User: How does an antibody grip a helical surface where greasy side chains alternate with charged and polar ones? It has to cover the former without stranding the latter. My target is the flagellar protein FliT from Paenibacillus.

Target sequence: MMIQAMTFKLSQQIDDYLDLLNYAKLIGDLEWSADILQTLETLYNTGEEELRKDLEEQLWRQFDQVNARMMDLFVQIRQSEDEAHKQILLEQMWTLKLERITISQQLKTHTDKI

Starting antibody Fv: VH: QVQLQESGAELVRPGASVKLSCKASGYTSTDYFMNWVKQRPGQGLEWIGNIFVGSSNTNYNQKFKDKATLTVDKSSNTAYIQLSSPTSEDSAVYYCTRGDEYGAYWGQGTTLTVSA VL: DIQLTQSPALMSASPGEKVTMTCSASSSVAVIYWYQQKPRSSPKPWIYLVLNLASGVPARFSGSGSGTSYSLTISSMEAEDAATYYCQQLKDNRYTFGGGTKLELK

Here is the predicted structure of the unmutated complex.
């Protein structure tokens, strides 16, 4: 949703400047046309950077959420007096460790592409 | 020093249920899943399923759900795979493997031969 | 379940050649493991978490990839590298192995 919303806003801005470019060309203002083209180039580059940054932030939020869940589970394990319940919690902890390393790898892969 | 010691080679007749074992040492077995993997001669690796030793909760590959039953004995740190109604297609090497985020430790494998 | 397709199924390389084999997933995975297996031996951990060499693995090996496309590369083939290589994923604690790439010395 966030990525789609940013793409929509960027698309609207590009459409607006394309309309202005068409008008500038219609009245023969070559200098204004060149300024509009430069603005479009800048807008495209900025939009790509913002999308990449938003994806990285989403991954970091997911990582923090998993770490918080692991800490909460660790507390529950330490407080548990029921061995059968503790074993179920340990199984859940094992699953969270896999989720954590998966997100960590996704973060590494995303960062290395920059 | 993680070690997974599997039971010895087995020769069974078709239909005679068989139970293979995997004894774990060098770590706290109740904190981990134990996986079972099948490899027929000249063929690739097939995941059968796993079991969390501490809870005995299981996950099965759908292909093996009616063929294999995974159990554990926590007191002896031993995992078991039982194969029902074996056929020649069950003749294979069976590996136990302890999954880890840094790779897996593998047993030496148990060869099962189902004779006609 | 996620299917892993390894390509090629069989390949040959002369000593010193660069070798690249691939592992394609039917849907995106975040991590891939590689195993080396020689005849009459259990699989050995070779590469974990896409790119990390297991203990004792020569530096001529490397792993790469993301999403649905992963590869194992040997920068310079050695005779001892002849083996079958399997990729593996473990999403949702359900393992899937690729069909294997058998690498022979030419």
């Amino acid at each position: 949703m966030m990525i789609q919303a940013m793409t929509f806003k960027l698309s609207q801005q590009i459409d607006d400047y394309l309309d202005l470019l068409n008008y500038a060309k219609l009245i023969g203002d070559l200098e204004w046309s060149a300024d509009i083209l430069q603005t479009l180039e800048t807008l495209y580059n900025t939009g790509e950077e913002e999308l990449r940054k938003d994806l990285e932030e989403q991954l970091w939020r997911q990582f923090d959420q998993v770490n918080a869940r692991m800490m909460d589970l660790f507390v529950q394990i330490r407080q548990s007096e029921d061995e059968a319940h503790k074993q179920i919690l340990l199984e859940q902890m094992w699953t969270l460790k896999l989720e954590r390393i998966t997100i960590s790898q996704q973060l590494k892969t995303h960062t290395d592409k920059i | 020093q993680v070690q997974l010691q599997e039971s010895g080679a087995e020769l069974v007749r078709p239909g005679a249920s068989v139970k293979l074992s995997c004894k774990a040492s060098g770590y706290t077995s109740t904190d981990y899943f134990m996986n079972w993997v099948k490899q027929r001669p000249g063929q690739g690796l097939e995941w059968i399923g796993n079991i969390f030793v501490g809870s005995s909760n299981t996950n099965y590959n759908q292909k093996f759900k009616d063929k294999a039953t995974l159990t554990v004995d926590k007191s002896s740190n031993t995992a078991y795979i039982q194969l029902s109604s074996p056929t020649s297609e069950d003749s294979a090497v069976y590996y136990c493997t302890r999954g880890d985020e840094y790779g897996a430790y593998w047993g030496q494998g148990t060869t099962l031969t189902v004779s006609a | 379940d996620i299917q892993l397709t390894q390509s090629p199924a069989l390949m040959s390389a002369s000593p010193g050649e660069k070798v690249t084999m691939t592992c394609s997933a039917s849907s995106s995975v975040a991590v891939i493991y590689w195993y080396q297996q020689k005849p009459r031996s259990s699989p050995k951990p070779w590469i974990y978490l896409v790119l990390n060499l297991a203990s004792g693995v020569p530096a001529r090996f490397s792993g790469s990839g993301s999403g649905t496309s992963y590869s194992l590369t040997i920068s310079s083939m050695e005779a001892e590298d002849a083996a079958t290589y399997y990729c593996q994923q473990l999403k949702d604690n359900r393992y899937t192995f690729g069909g294997g790439t058998k690498l022979e010395l030419k």

Advisor: Every structure and effect here is a prediction, with no binding measurements behind it. H: and L: mark the antibody's heavy and light chains, each numbered sequentially, and residues without a prefix belong to the target.

At the start, H:F33 and H:F52 rest against E91 and W94, while H:S55 and H:N57 hydrogen-bond to E91. The light chain lies farther along that helix, from L98 to Q106.

User: What does H:S55T do to this serine in CDR-H2, which bonds to E91?

Advisor: The swap is predicted to strengthen binding, and it becomes the baseline. Threonine keeps the hydrogen bond and also touches Q87, I88 and E91. Its extra methyl may help in this pose, though light-chain contacts rearrange too.

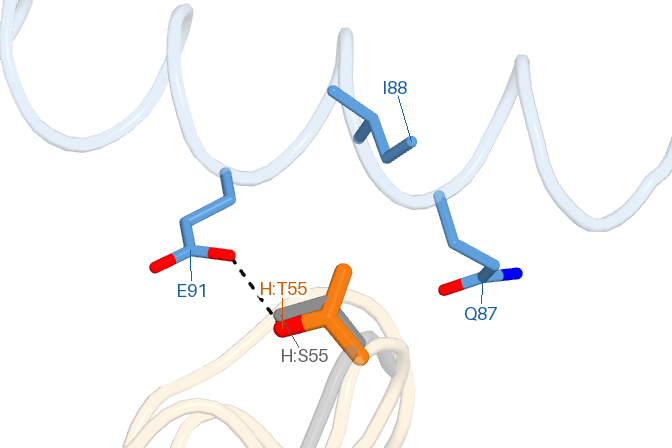
H:S55T beside Q87, I88 and E91, with the old side chain gray, the new one orange and target residues blue. Dashes in these pictures mark polar contacts in a single prediction; the discussion ignores those that don't recur across predictions.

User: What about H:G99A/L:V31P? The CDR-H3 glycine only grazes W94, and the CDR-L1 valine leans on Q105.

Advisor: Together they are predicted to weaken binding. Alanine still only grazes W94, proline meets I101 and T102 instead of Q105, and L:A30 loses Q106. Proline may constrain the loop awkwardly, but neither swap is seen alone.

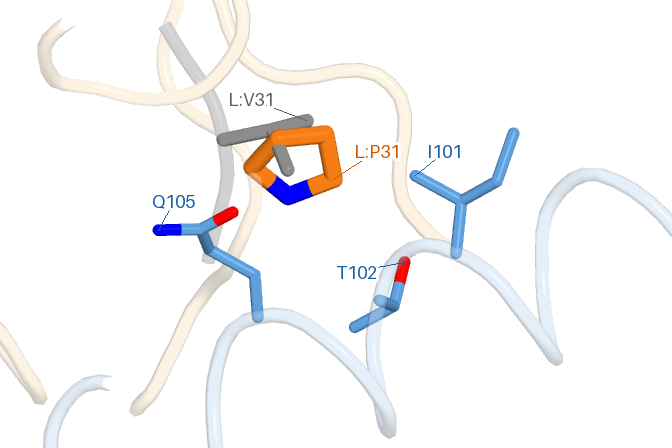
L:V31P with target residues I101, T102 and Q105.

User: And H:F52Y/H:G99V? That is the same glycine, plus the CDR-H2 phenylalanine now lying against the target's L90 and E91.

Advisor: This pair is predicted to strengthen binding and is carried forward. The pose shifts: tyrosine covers E91 and W94, and valine brushes W94 and L98. L:S28 gains a hydrogen bond to Q62, while L:A30 settles against E99 and I103. The new seating may be what helps, and the two swaps share the credit.

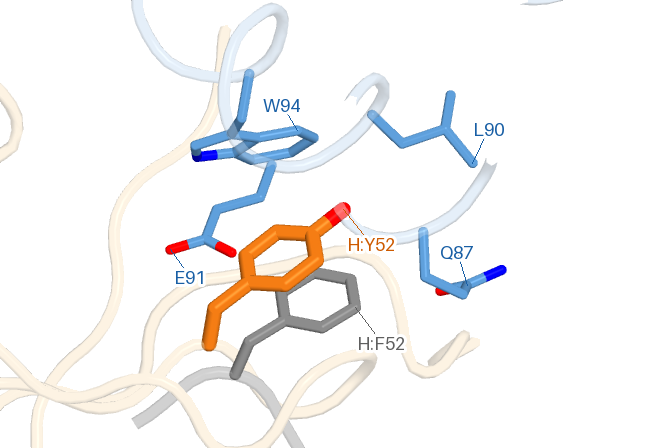
H:F52Y near Q87, L90, E91 and W94, with the old binder overlaid on the new pose.

User: H:T55 touches Q87 and I88 and bonds to E91. What happens with the reversal H:T55S?

Advisor: Predicted binding is about the same, so the baseline keeps threonine. Serine loses I88 but retains Q87 and the bond to E91. In this pose the methyl seems dispensable.

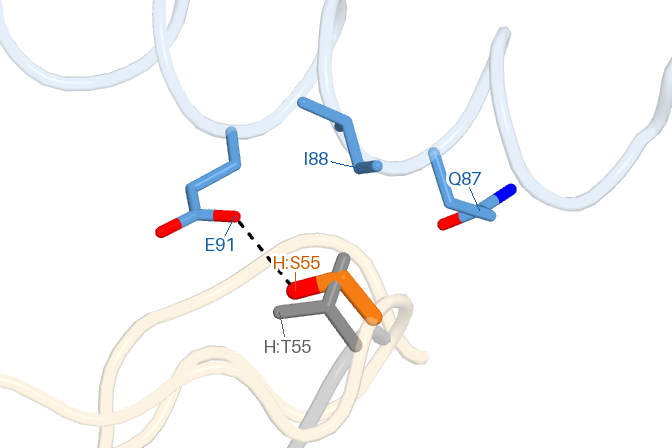
H:T55S with Q87, I88 and E91.

User: How does L:A30V fare, where the CDR-L1 alanine sits against E99 and I103?

Advisor: It is predicted to make little difference, and alanine stays. Valine adds a contact with T102, but the hydrogen bond from L:Y95 to T95 disappears. The gain and loss may cancel.

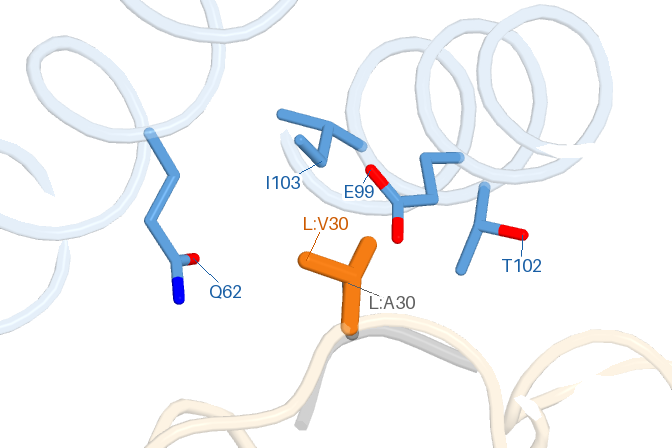
L:A30V among Q62, E99, T102 and I103.

User: In CDR-H3, H:D100 rests against W94. What comes of H:D100L?

Advisor: The swap is predicted to weaken binding severely. The variant has no reliable pose, so its contacts cannot be read. Leucine might seem a natural partner for tryptophan, but aspartate may support the loop's shape or a polar environment that leucine cannot.

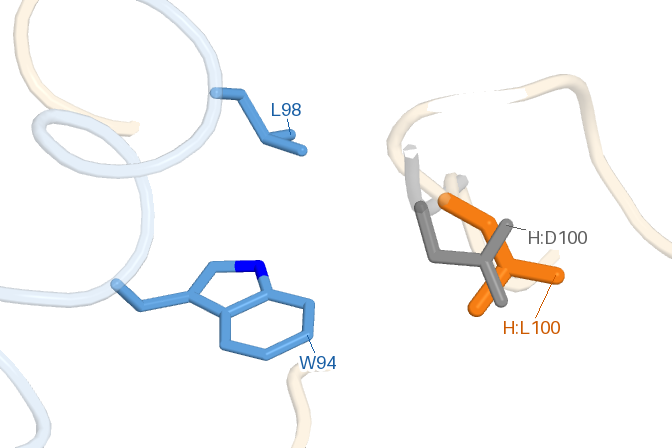
H:D100L near W94 and L98, with the variant superimposed on the earlier design's pose.

User: Consider H:T55V/H:E101D. The threonine contacts Q87, I88 and E91, and the CDR-H3 glutamate lies against I101.

Advisor: These swaps are predicted to weaken binding sharply. Valine touches only Q87 and has no hydroxyl to offer E91. Aspartate still reaches I101, while L:Y95 loses its bond to T95. Since serine and threonine both work at H:55, the missing hydroxyl is a plausible cause, but the shorter acid could also contribute.

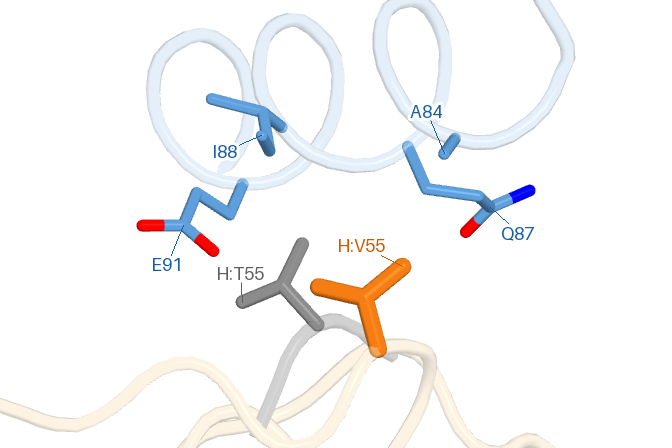
H:T55V alongside A84, Q87, I88 and E91.

User: What of H:T55S/L:V31T? The threonine is as before, and the valine now touches L98 and E99.

Advisor: The combination is predicted to strengthen binding, making it the new baseline. Serine keeps the E91 bond, and L:T31 both contacts and hydrogen-bonds to T102. Further bonds appear from the H:D31 backbone to W94, the L:V29 backbone to Q62, and L:N93 to the E91 backbone.

Because H:T55S alone changes little, L:V31T probably supplies the gain. Threonine has nearly valine's shape, but its hydroxyl can pair with a polar neighbor.

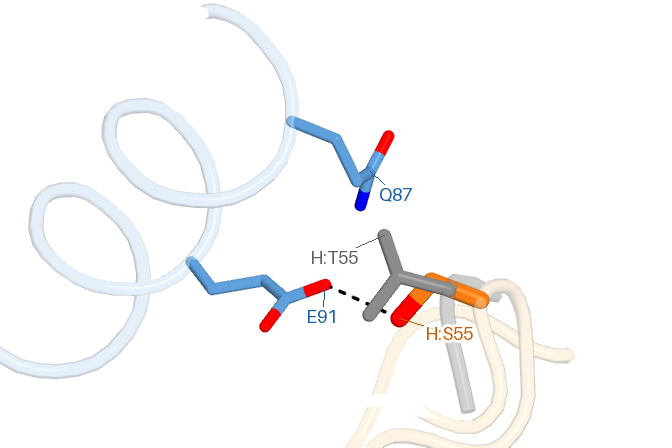
H:T55S beside Q87 and E91, with the old binder placed on the new pose.

User: L:Y95 in CDR-L3 hydrogen-bonds to T95. How does L:Y95F compare?

Advisor: Binding is predicted to stay roughly level, and tyrosine is retained. Phenylalanine cannot make that bond and lies against W94 instead. K97 switches its salt bridge from H:E101 to H:D31, and the backbone bonds to W94 and Q62 go. New nonpolar contact may offset the losses.

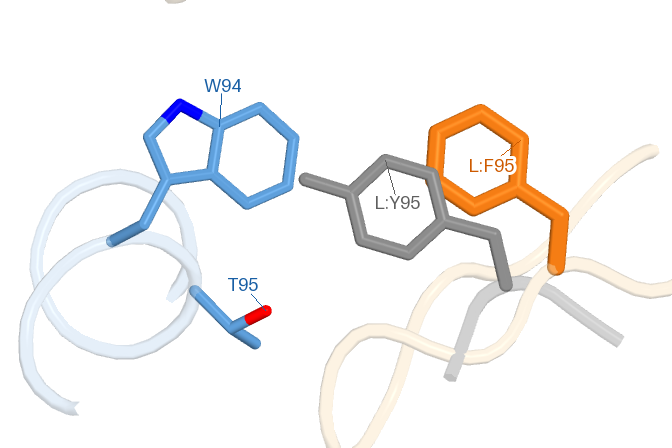
L:Y95F next to W94 and T95.

User: In the same loop, L:N93 bonds to T95 and the backbone of E91. What does L:N93Q do?

Advisor: No real change in binding is predicted, so the baseline stands. Glutamine gives up the backbone bond but keeps the one to T95, and rests on Q92 and T95. There appears to be room for a longer amide.

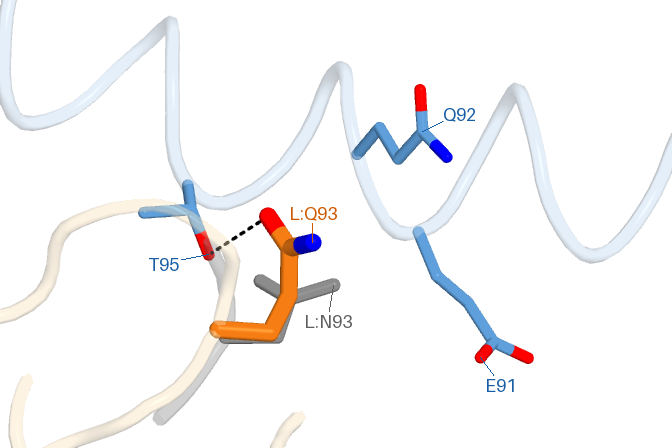
L:N93Q with E91, Q92 and T95.

User: Take L:V50T/L:N93R, which changes that asparagine and a CDR-L2 valine lying against T102 and Q106.

Advisor: This variant is predicted to weaken binding greatly. The antibody adopts a different pose, where threonine has no lasting contact and arginine reaches W60 and forms a salt bridge with D64. Either the long cation or the loss of a nonpolar side chain could disfavor the earlier pose. A new salt bridge is little comfort if the rest of the fit suffers.

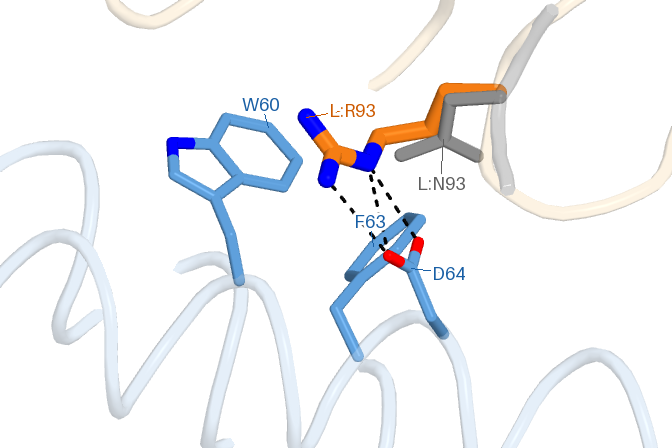
L:N93R near W60, F63 and D64, with the old binder overlaid on the new pose.

User: And L:L51G/L:N93Q? The CDR-L2 leucine touches Q106, and the asparagine has its two hydrogen bonds.

Advisor: The pair is predicted to weaken binding. Glycine makes no stable contact, and glutamine touches Q92 and T95 without either bond. L:N93Q alone is neutral, which points to L:L51G. Removing the side chain probably uncovers Q106 and loosens the loop.

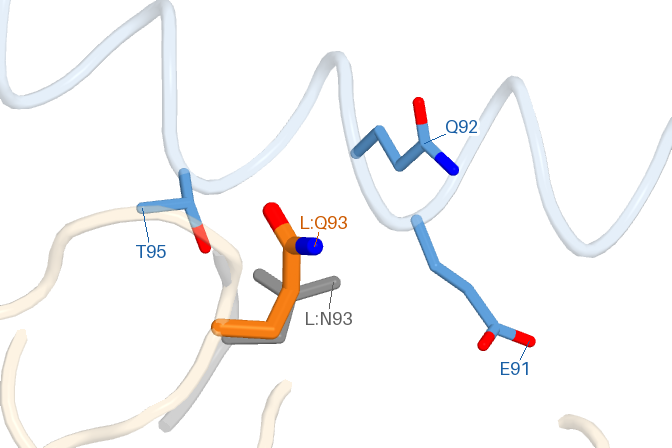
L:N93Q beside E91, Q92 and T95.

User: What happens with H:F33A/L:T31A? The CDR-H1 ring covers E91 and W94, and the threonine bonds to T102.

Advisor: They are predicted to weaken binding drastically, and no dependable pose emerges. Alanine can supply neither the aromatic surface nor the hydroxyl, so both chains probably lose a foothold. How the damage divides between them is unknown.

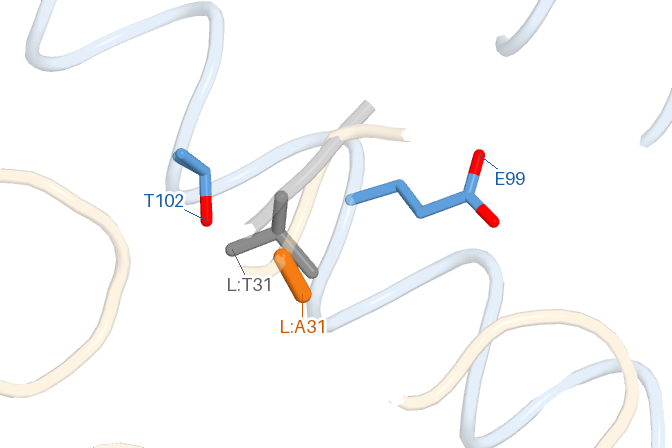
L:T31A with E99 and T102.

User: How about L:A30L/L:L49V? The alanine touches E99 and I103, and the leucine in CDR-L2 touches T102.

Advisor: Here the swaps are predicted to weaken binding substantially. The pose shifts, putting L:L30 against T95, L98 and E99, and L:V49 against I101. The backbone bonds to W94 and Q62 vanish, as does the contact of H:Y52 with W94. Valine fits at L:30 in the earlier variant, but leucine may be too bulky. Shortening L:49 may also matter.

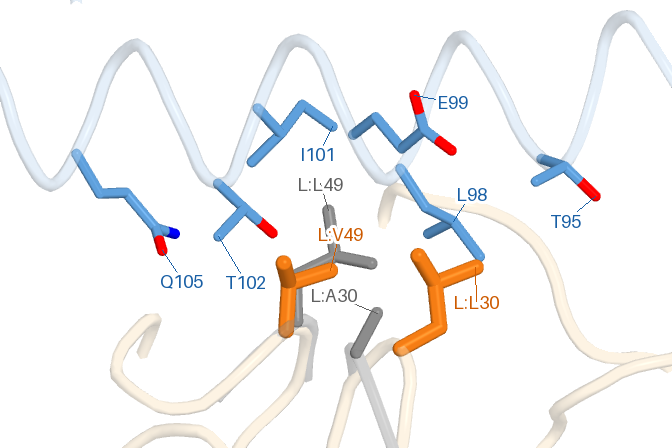
L:A30L/L:L49V among T95, L98, E99, I101, T102 and Q105, with the old binder superimposed on the new pose.

User: What does H:D31M/H:Y52H do? The CDR-H1 aspartate bonds to W94 through its backbone, and the tyrosine covers E91 and W94.

Advisor: It is predicted to weaken binding by a wide margin. Methionine contacts the target's L90, histidine keeps only E91, and H:F33 also loses W94. That tryptophan is thus stripped of three partners, a likely cause that cannot be assigned to one swap.

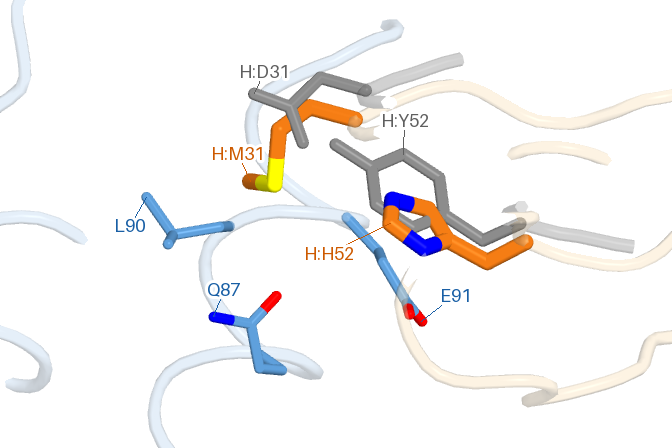
H:Y52H and H:D31M near Q87, L90 and E91, with the old binder placed on the new pose.

User: And L:V50L/L:L90P? The valine lies against T102 and Q106, and the CDR-L3 leucine against T95.

Advisor: This pairing is predicted to weaken binding. The new leucine keeps valine's partners, and proline touches T95 and adds a backbone hydrogen bond to it. Across the interface, H:Y52 loses W94 and H:E101 loses K97, though H:D31 picks up both. Proline may distort its loop, but the contacts do not clearly explain the result.

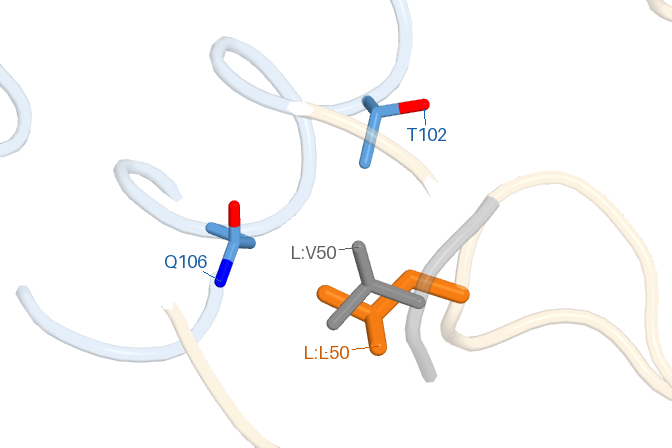
L:V50L against T102 and Q106.

User: Which design comes out best overall?

Advisor: It is the baseline reached with H:T55S/L:V31T. It differs from the start by H:F52Y/H:G99V/L:V31T, since H:55 is serine again. It is predicted to bind far more strongly than the starting antibody, with moderate confidence in the modelled interface.

Final sequence: VH: QVQLQESGAELVRPGASVKLSCKASGYTSTDYFMNWVKQRPGQGLEWIGNIYVGSSNTNYNQKFKDKATLTVDKSSNTAYIQLSSPTSEDSAVYYCTRVDEYGAYWGQGTTLTVSA VL: DIQLTQSPALMSASPGEKVTMTCSASSSVATIYWYQQKPRSSPKPWIYLVLNLASGVPARFSGSGSGTSYSLTISSMEAEDAATYYCQQLKDNRYTFGGGTKLELK

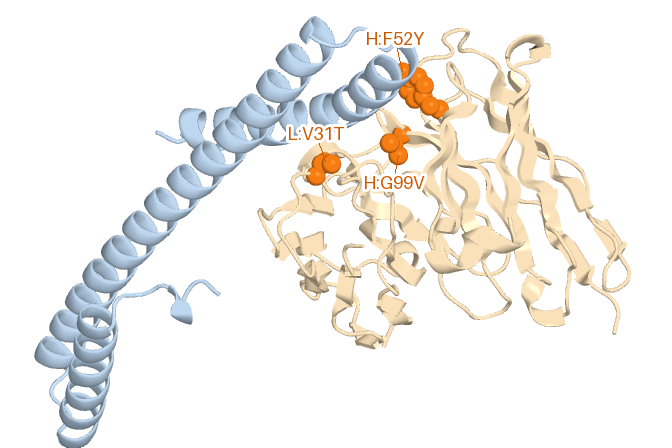
The whole final complex, with the target pale blue, the binder pale orange and the side chains that differ from the start as orange spheres.

User: So what does this target want from a binder?

Advisor: The predictions favor aromatic cover over E91 and W94 from H:F33 and H:Y52, with a small hydroxyl side chain at H:55 joining H:N57 in bonding to E91. They favor keeping H:D100, and the best design pairs H:E101 with K97 and carries valine at H:99.

On the light chain, they favor threonine at L:31 to bond with T102, a compact residue at L:30, and nonpolar side chains at L:49, L:50 and L:51 over T102 and Q106. Near T95 there is some freedom: either amide serves at L:93, and tyrosine or phenylalanine at L:95.

The clearest things to avoid are leucine at H:100 and, probably, glycine at L:51. On the evidence of paired swaps only, the predictions also disfavor shrinking the aromatics, removing the hydroxyls at H:55 or L:31, leucine at L:30, arginine at L:93, and proline at L:31 or L:90.